The surface covered by this nanobody was a patch of strands, helices and loop on a CBS domain-containing protein from Alphaproteobacteria, with acidic, polar and hydrophobic side chains lying close together.

The target sequence: MYRIYSAPAGAEDIPPLERDRLLHKDVADMDEAIGWAAHMSRTGHAVLLIEGDDGTSLGAGEIASALRQRMS

The starting nanobody: QVQLQESGGGLVQAGGSLRLSCAASGRTSSTNTMGWFRQAPGKEREFVAAILLKFNITYDADSVKGRFAISRDNAKNTVYLQMNSLKPEDTAVYYCAASTSKSLNSDLSEYLYWGQGTQVTVSS

The two are predicted to dock like this:
Amino acid sequence: MYRIYSAPAGAEDIPPLERDRLLHKDVADMDEAIGWAAHMSRTGHAVLLIEGDDGTSLGAGEIASALRQRMS
Amino acid sequence: QVQLQESGGGLVQAGGSLRLSCAASGRTSSTNTMGWFRQAPGKEREFVAAILLKFNITYDADSVKGRFAISRDNAKNTVYLQMNSLKPEDTAVYYCAASTSKSLNSDLSEYLYWGQGTQVTVSS
């Protein structure tokens, strides 16, 4: 299970450690997580963090890199 | 208990391309991240690119973004660094490294295993 954290429009400066203030979505696998991140990015949200129960952790820079790979 | 062997270095003219290879052997089951670092004469070793092996998710340094690409061989414990549009400032010894971290990582101290390095020289 992976959780994607994003900031709503107008709240892009919320720190990732303040998870209570972030939008979140839970998905089954990493491909779905990157797909949701792409959707949120296209709708103007900042995608800040992906965490997995397997210990995986991707910050905003790594997520941006993964989105570029998916689009190339 | 992980051995890393780089290959593919050499002399190339500016604007040219090279592909580096890094073969991993030994007890590779706990290796989650592999990366490339480089060290130019008189400079500190710097991060180039990393790959999170489970998901093939990559991250590259700003200085090489759009020119270099890290990848892996699905059938082997081998990673590659494709280097395009090479510049004289890319001249360095390139090192392969491996980590047990489950996050992409640019910090040298997180990498436990290192190769011996391969020289890349870009002439103007």
């Amino acid at each position: 299970m992976y959780r994607i954290y994003s900031a709503p429009a107008g709240a892009e400066d919320i720190p990732p450690l303040e998870r209570d203030r972030l939008l979140h979505k839970d998905v089954a696998d990493m491909d779905e997580a990157i797909g949701w991140a792409a959707h949120m990015s296209r709708t103007g949200h900042a995608v800040l963090l992906i965490e997995g129960d397997d210990g995986t952790s991707l910050g905003a820079g790594e997520i941006a890199s993964a989105l570029r790979q998916r689009m190339s | 208990q992980v051995q890393l062997q780089e290959s593919g270095g050499g002399l190339v003219q500016a604007g040219g391309s090279l592909r580096l290879s890094c073969a991993a052997s030994g007890r590779t089951s706990s290796t989650n991240t592999m990366g490339w670092f480089r060290q130019a004469p008189g400079k500190e070793r710097e991060f180039v690119a990393a790959i999170l092996l489970k998901f093939n998710i990559t991250y590259d340094a700003d200085s090489v973004k759009g020119r270099f690409a890290i990848s892996r061989d699905n059938a082997k414990n081998t990673v590659y660094l494709q280097m395009n549009s090479l510049k004289p400032e890319d001249t360095a010894v390139y090192y392969c490294a491996a980590s047990t971290s489950k996050s992409l990582n640019s910090d040298l101290s997180e990498y436990l295993y290192w190769g011996q390095g391969t020289q890349v020289t870009v002439s103007s």

Residues are numbered sequentially along each chain, with no antibody numbering scheme. Every structure here was computed, and every gain, loss or tie is an estimate rather than a measurement.

In the starting design, CDR2 of the binder ran from the target's D54, past Y2 and M30, to the helix bearing E62, S65 and Q69. CDR3 touched the target's D54, G55, S57 and E62. Each mutant was built on and compared with the incumbent, the best design up to that point.

Under K102L/L104G/N105M in CDR3, predicted binding was far better. The binder's K102 had hydrogen-bonded to the backbone of target D54, whereas leucine lay across the target's D54, G55 and T56 and made a backbone-to-backbone hydrogen bond with its S57. Glycine at 104 gave up most of the packing on target E62, but M105 took it over and added a backbone hydrogen bond. The loop seemed to have settled more closely against the strand, though no single substitution could claim the credit. This mutant became the incumbent.

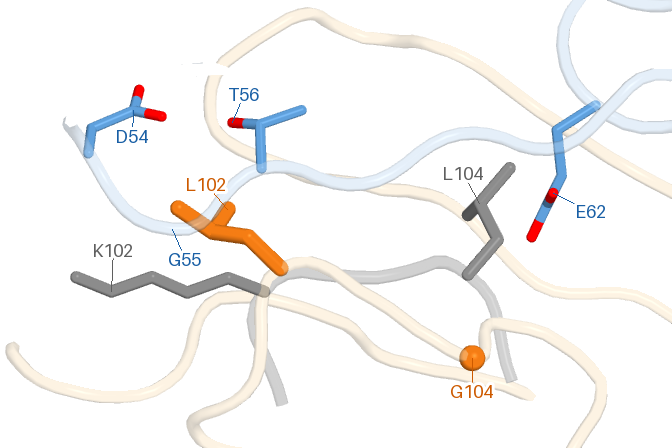
K102L and L104G beside target D54, G55, T56 and E62, with old side chains in gray, new ones in orange and target residues in blue. Dashes in these pictures mark polar contacts in a single prediction; the text counts only contacts that most of the models share.

Given K54F/F55T/S103Q, the binder was predicted to bind far worse, and no reliable pose emerged. The binder's K54 had formed a salt bridge with target D54, F55 had rested on target Y2 and M30, and S103 on target S57. Losing a charge pair and an aromatic ring together could plausibly have undone the docking.

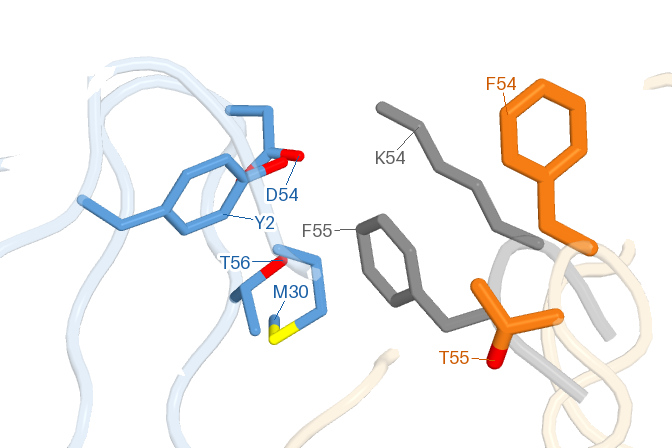
K54F and F55T, laid onto the earlier design's pose, near target Y2, M30, D54 and T56.

The L52M/K54R/Y59L variant lost predicted affinity. Arginine kept the salt bridge to target D54, and methionine packed on target L58, which leucine had only grazed. However, L59 held only target E62 where tyrosine had also covered G61, and the binder's L102 lost touch with target D54. Those losses may have outweighed the added packing.

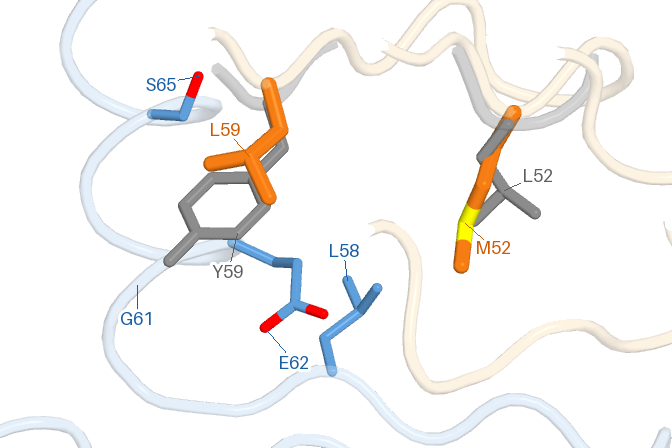
Y59L and L52M near target L58, G61, E62 and S65.

F55N/N56D/I57N in CDR2 was expected to lower affinity sharply, and the model could not place the binder with confidence. The binder's F55 and I57 had covered the target's Y2, M30 and A66, while the backbone of its N56 had bonded to target Q69. Small polar side chains were probably poor partners for that largely hydrophobic patch.

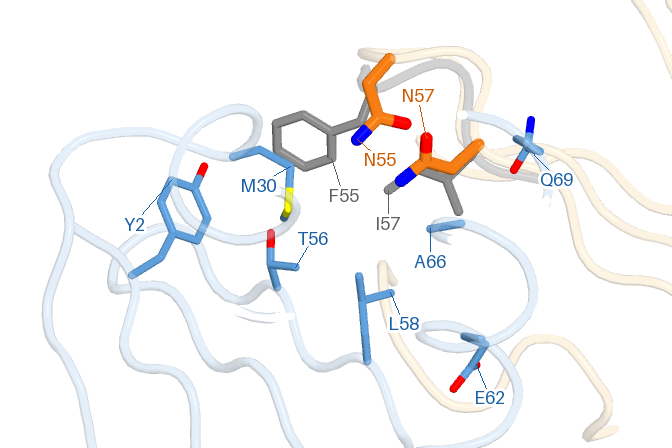
I57N and F55N, laid onto the earlier design's pose, near target Y2, M30, A66 and Q69.

Under L112D, computed binding was essentially unchanged. Neither leucine nor aspartate at this CDR3 position made lasting contact with the target, and the incumbent stayed.

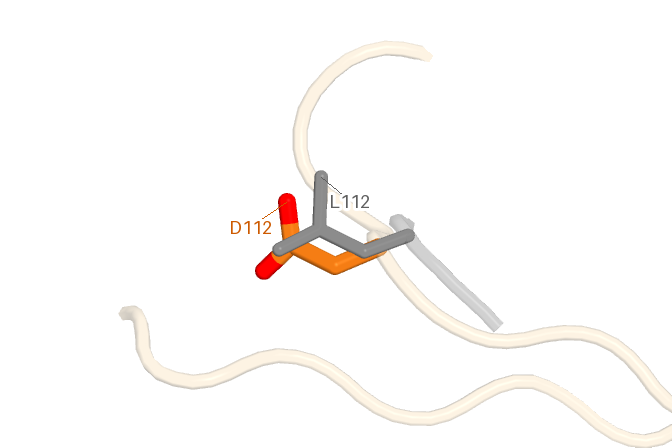
L112D, with no target residue close enough to be drawn.

With S103G, the binder was predicted to bind better. Serine had packed on target S57, while glycine merely brushed the target's S57, L58 and E62. Next door, the binder's G104 gained a backbone hydrogen bond to target E62, suggesting that removing the side chain let the main chain fit more closely. This mutant was the new incumbent.

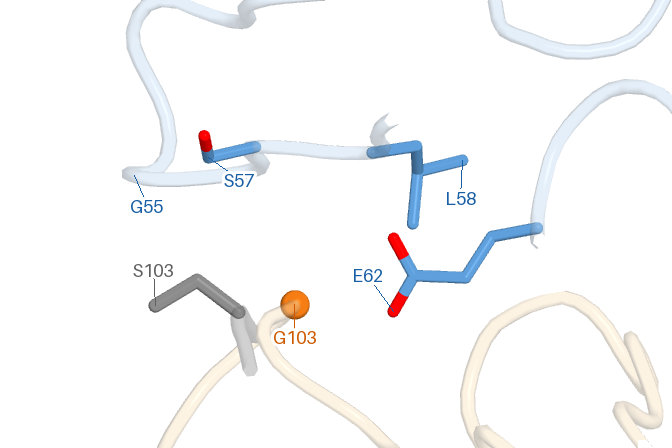
S103G beside target G55, S57, L58 and E62.

The F55Y/T58K/L102K variant lost modelled affinity. The binder's Y55 hydrogen-bonded to target Y2 and D54, and its K102 formed a salt bridge with that same aspartate, but K54 lost its own bridge. K58 kept the backbone bonds to target S65 and Q69 while losing threonine's side-chain bond to Q69. The new polar groups may simply have competed for an acid that already had a partner.

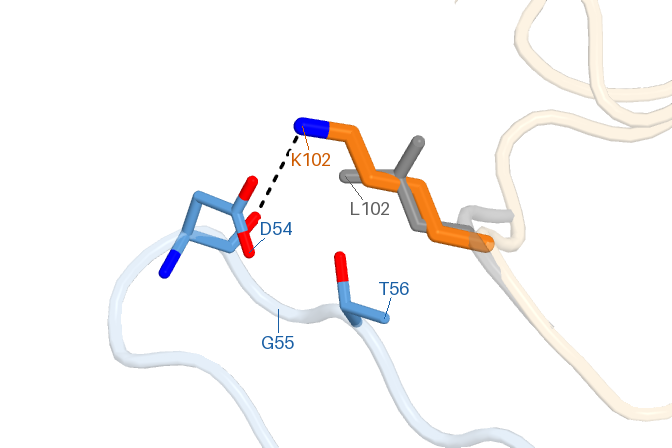
L102K beside target D54, G55 and T56.

K54T/Y59I/G103Q was expected to cut affinity heavily and gave no trustworthy pose. It removed the binder's salt bridge to target D54, took the ring off target G61 and E62, and put a side chain back at 103. Any of these could have been responsible.

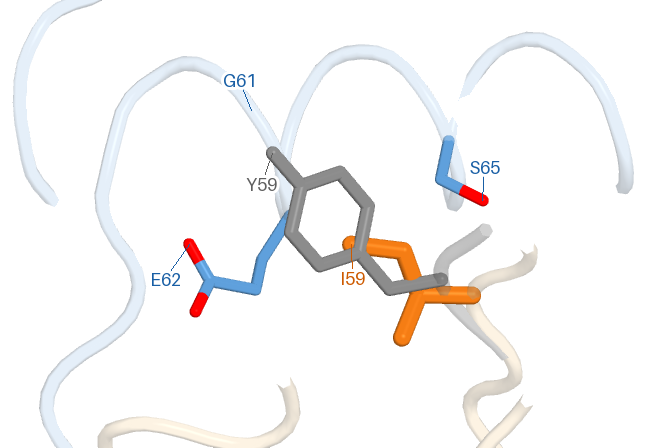
Y59I near target G61, E62 and S65.

Under I57Y/Y59N/G103N, predicted binding was far worse, again without a dependable pose. A bulky ring replaced the isoleucine against target A66, the ring over target G61 and E62 was gone, and asparagine took the place of glycine beside the strand. The individual effects could not be separated.

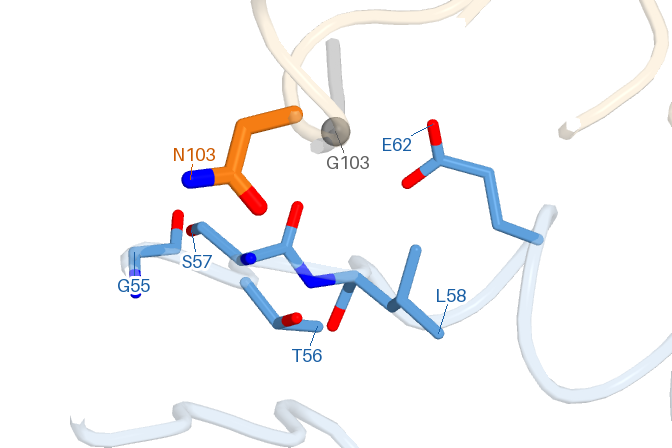
G103N, laid onto the earlier design's pose, near target S57, L58 and E62.

Given Y59F, the binder was predicted to bind about as before. Phenylalanine lay on target G61 and E62 just as tyrosine had, so the hydroxyl apparently contributed little. The incumbent kept its tyrosine.

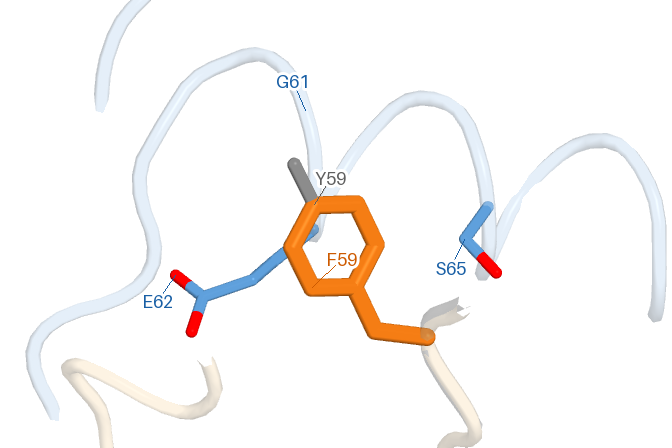
Y59F near target G61, E62 and S65.

The Y59W variant suffered a large loss of predicted affinity. Tryptophan still packed on target G61 and E62 and even reached S65, so the contacts alone did not explain the drop. Its double ring may have been too large to sit comfortably against the helix.

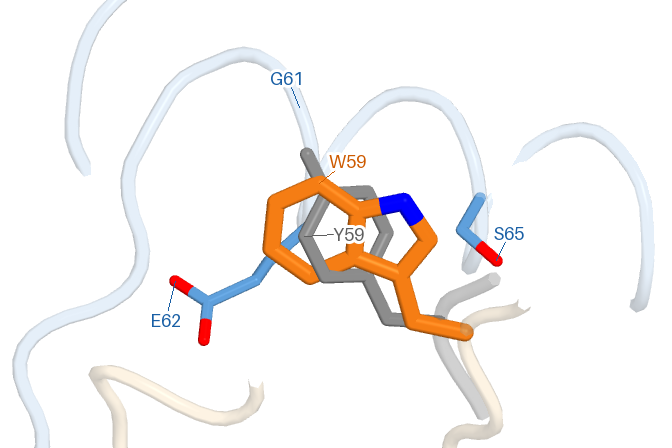
Y59W near target G61, E62 and S65.

G103L was expected to weaken binding greatly, and no convincing pose was found. Glycine had sat lightly against the target's S57, L58 and E62, where there was probably no room for a branched side chain.

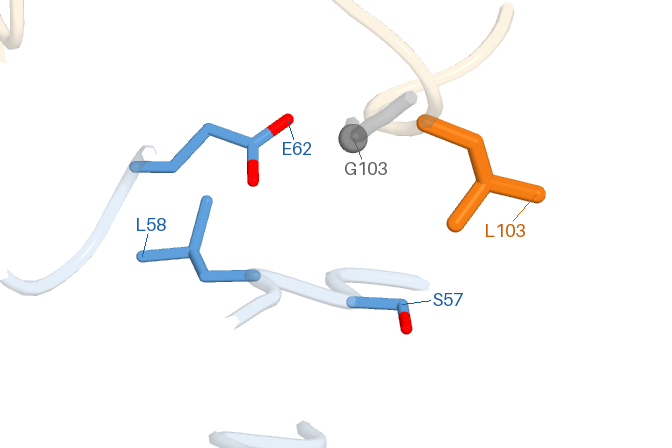
G103L beside target S57, L58 and E62.

Under Y59H/E110R/L112D, predicted binding was better. Histidine kept the packing on target G61 and E62 and also packed on and hydrogen-bonded to target S65, although the binder's T58 lost its backbone bond to that serine. Neither R110 nor D112 made steady contact with the target. A compact polar ring was an appealing explanation, especially as L112D alone had been neutral, but an indirect effect of E110R could not be excluded. All three substitutions entered the incumbent.

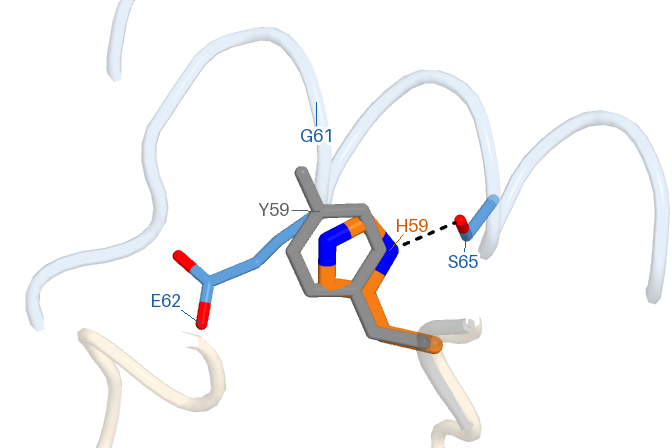
Y59H near target G61, E62 and S65.

With F55V, the binder was predicted to bind far worse. Valine still touched target M30 but no longer reached Y2. Since this substitution came alone, it was good evidence for the value of a ring spanning both target residues.

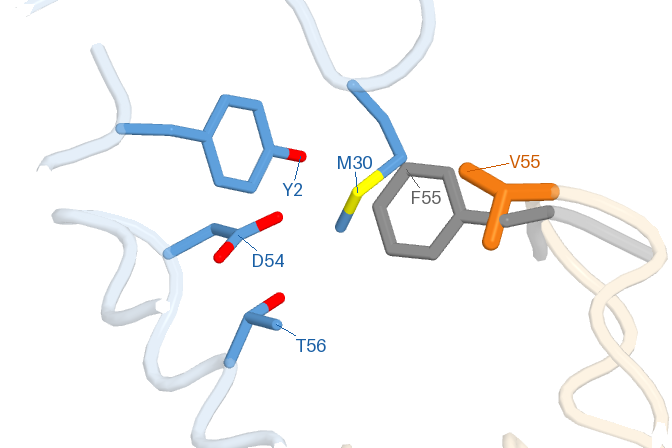
F55V near target Y2, M30, D54 and T56.

The L52Q/N56K/T58S variant lost a great deal of computed affinity. The binder's K56 and S58 preserved the hydrogen bonds to target Q69, and Q52 gave up only a glancing contact with target L58. The clearer damage was in CDR3, where L102 lost its backbone bond to target S57 and G104 its bond to target E62. Changes in CDR2 had apparently disturbed the seating of the other loop.

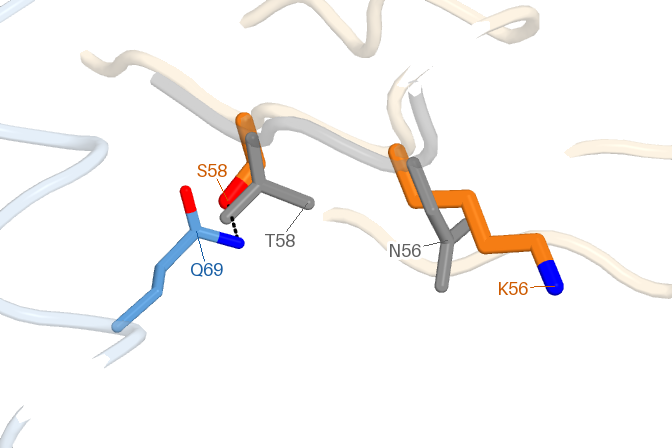
T58S and N56K beside target Q69.

K54Y/F55M/T58S was expected to reduce affinity severely, and its pose was unresolved. Serine had been able to bond to target Q69 in the previous mutant, so suspicion fell more on losing the charge opposite target D54 and the ring on target Y2 and M30.

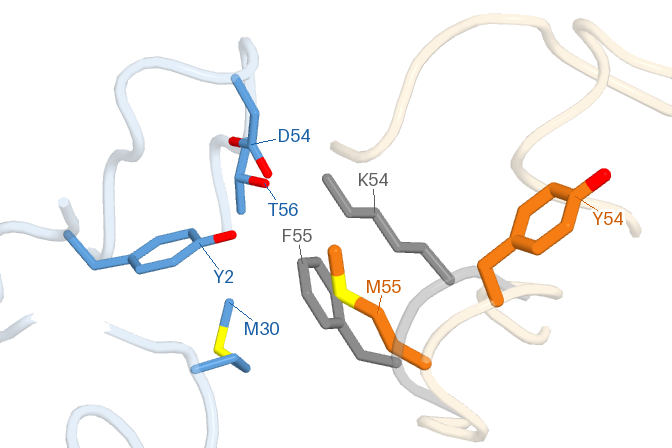
F55M and K54Y, laid onto the earlier design's pose, near target Y2, M30, D54 and T56.

Under G103M, modelled binding was worse. Methionine packed on target S57, as serine once had, and the binder's G104 lost its backbone bond to target E62. A flexible, unbranched chain seemed easier to accommodate than leucine, yet still appeared to hold the loop away.

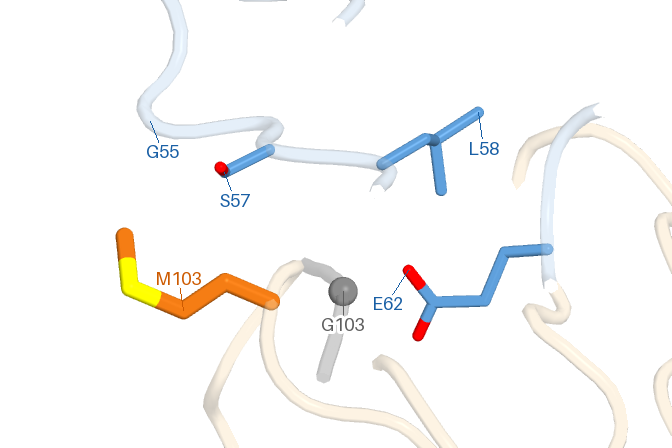
G103M beside target G55, S57, L58 and E62.

Given F55V/I57A/L102V, the binder was predicted to bind far worse and had no credible pose. The substitutions shrank side chains that had covered the target's Y2, M30, A66 and D54 to T56. F55V had been very costly alone, so the share of the other two remained unknown.

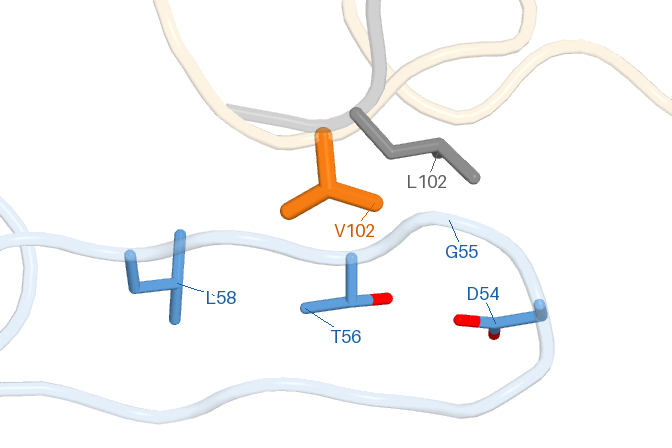
L102V near target D54, G55, T56 and L58.

The best design overall was the last incumbent, carrying Y59H/K102L/S103G/L104G/N105M/E110R/L112D. It was predicted to bind far better than the starting nanobody, with a confidently modelled interface.

Its sequence: QVQLQESGGGLVQAGGSLRLSCAASGRTSSTNTMGWFRQAPGKEREFVAAILLKFNITHDADSVKGRFAISRDNAKNTVYLQMNSLKPEDTAVYYCAASTSLGGMSDLSRYDYWGQGTQVTVSS

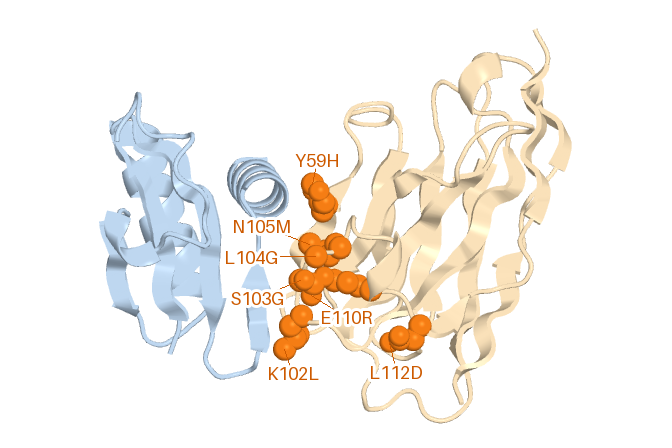
The final complex, with the target in pale blue, the binder in pale orange and side chains that differ from the start as orange spheres.

For this target, the predictions favored a CDR3 that brought its backbone close. That meant leucine at binder position 102 over target D54 to T56, with a backbone bond to target S57, then glycines at 103 and 104 and methionine at 105 against target E62. The evidence was most direct at 103, where glycine beat serine, methionine and leucine.

In CDR2, they favored a positive charge at 54 for target D54, phenylalanine at 55 across target Y2 and M30, and hydrophobic isoleucine at 57 on target M30 and A66. The backbone of binder N56 and the backbone and hydroxyl of T58 held target Q69. Position 59 suited a single aromatic ring against the helix, with histidine also bonding to target S65. Of these CDR2 preferences, only those at 55 and 59 were tested singly.

The things to avoid were a side chain at binder position 103, tryptophan at 59 and a small residue at 55. More tentatively, the predictions also argued against neutralizing binder K54 or crowding target D54 with rival polar partners.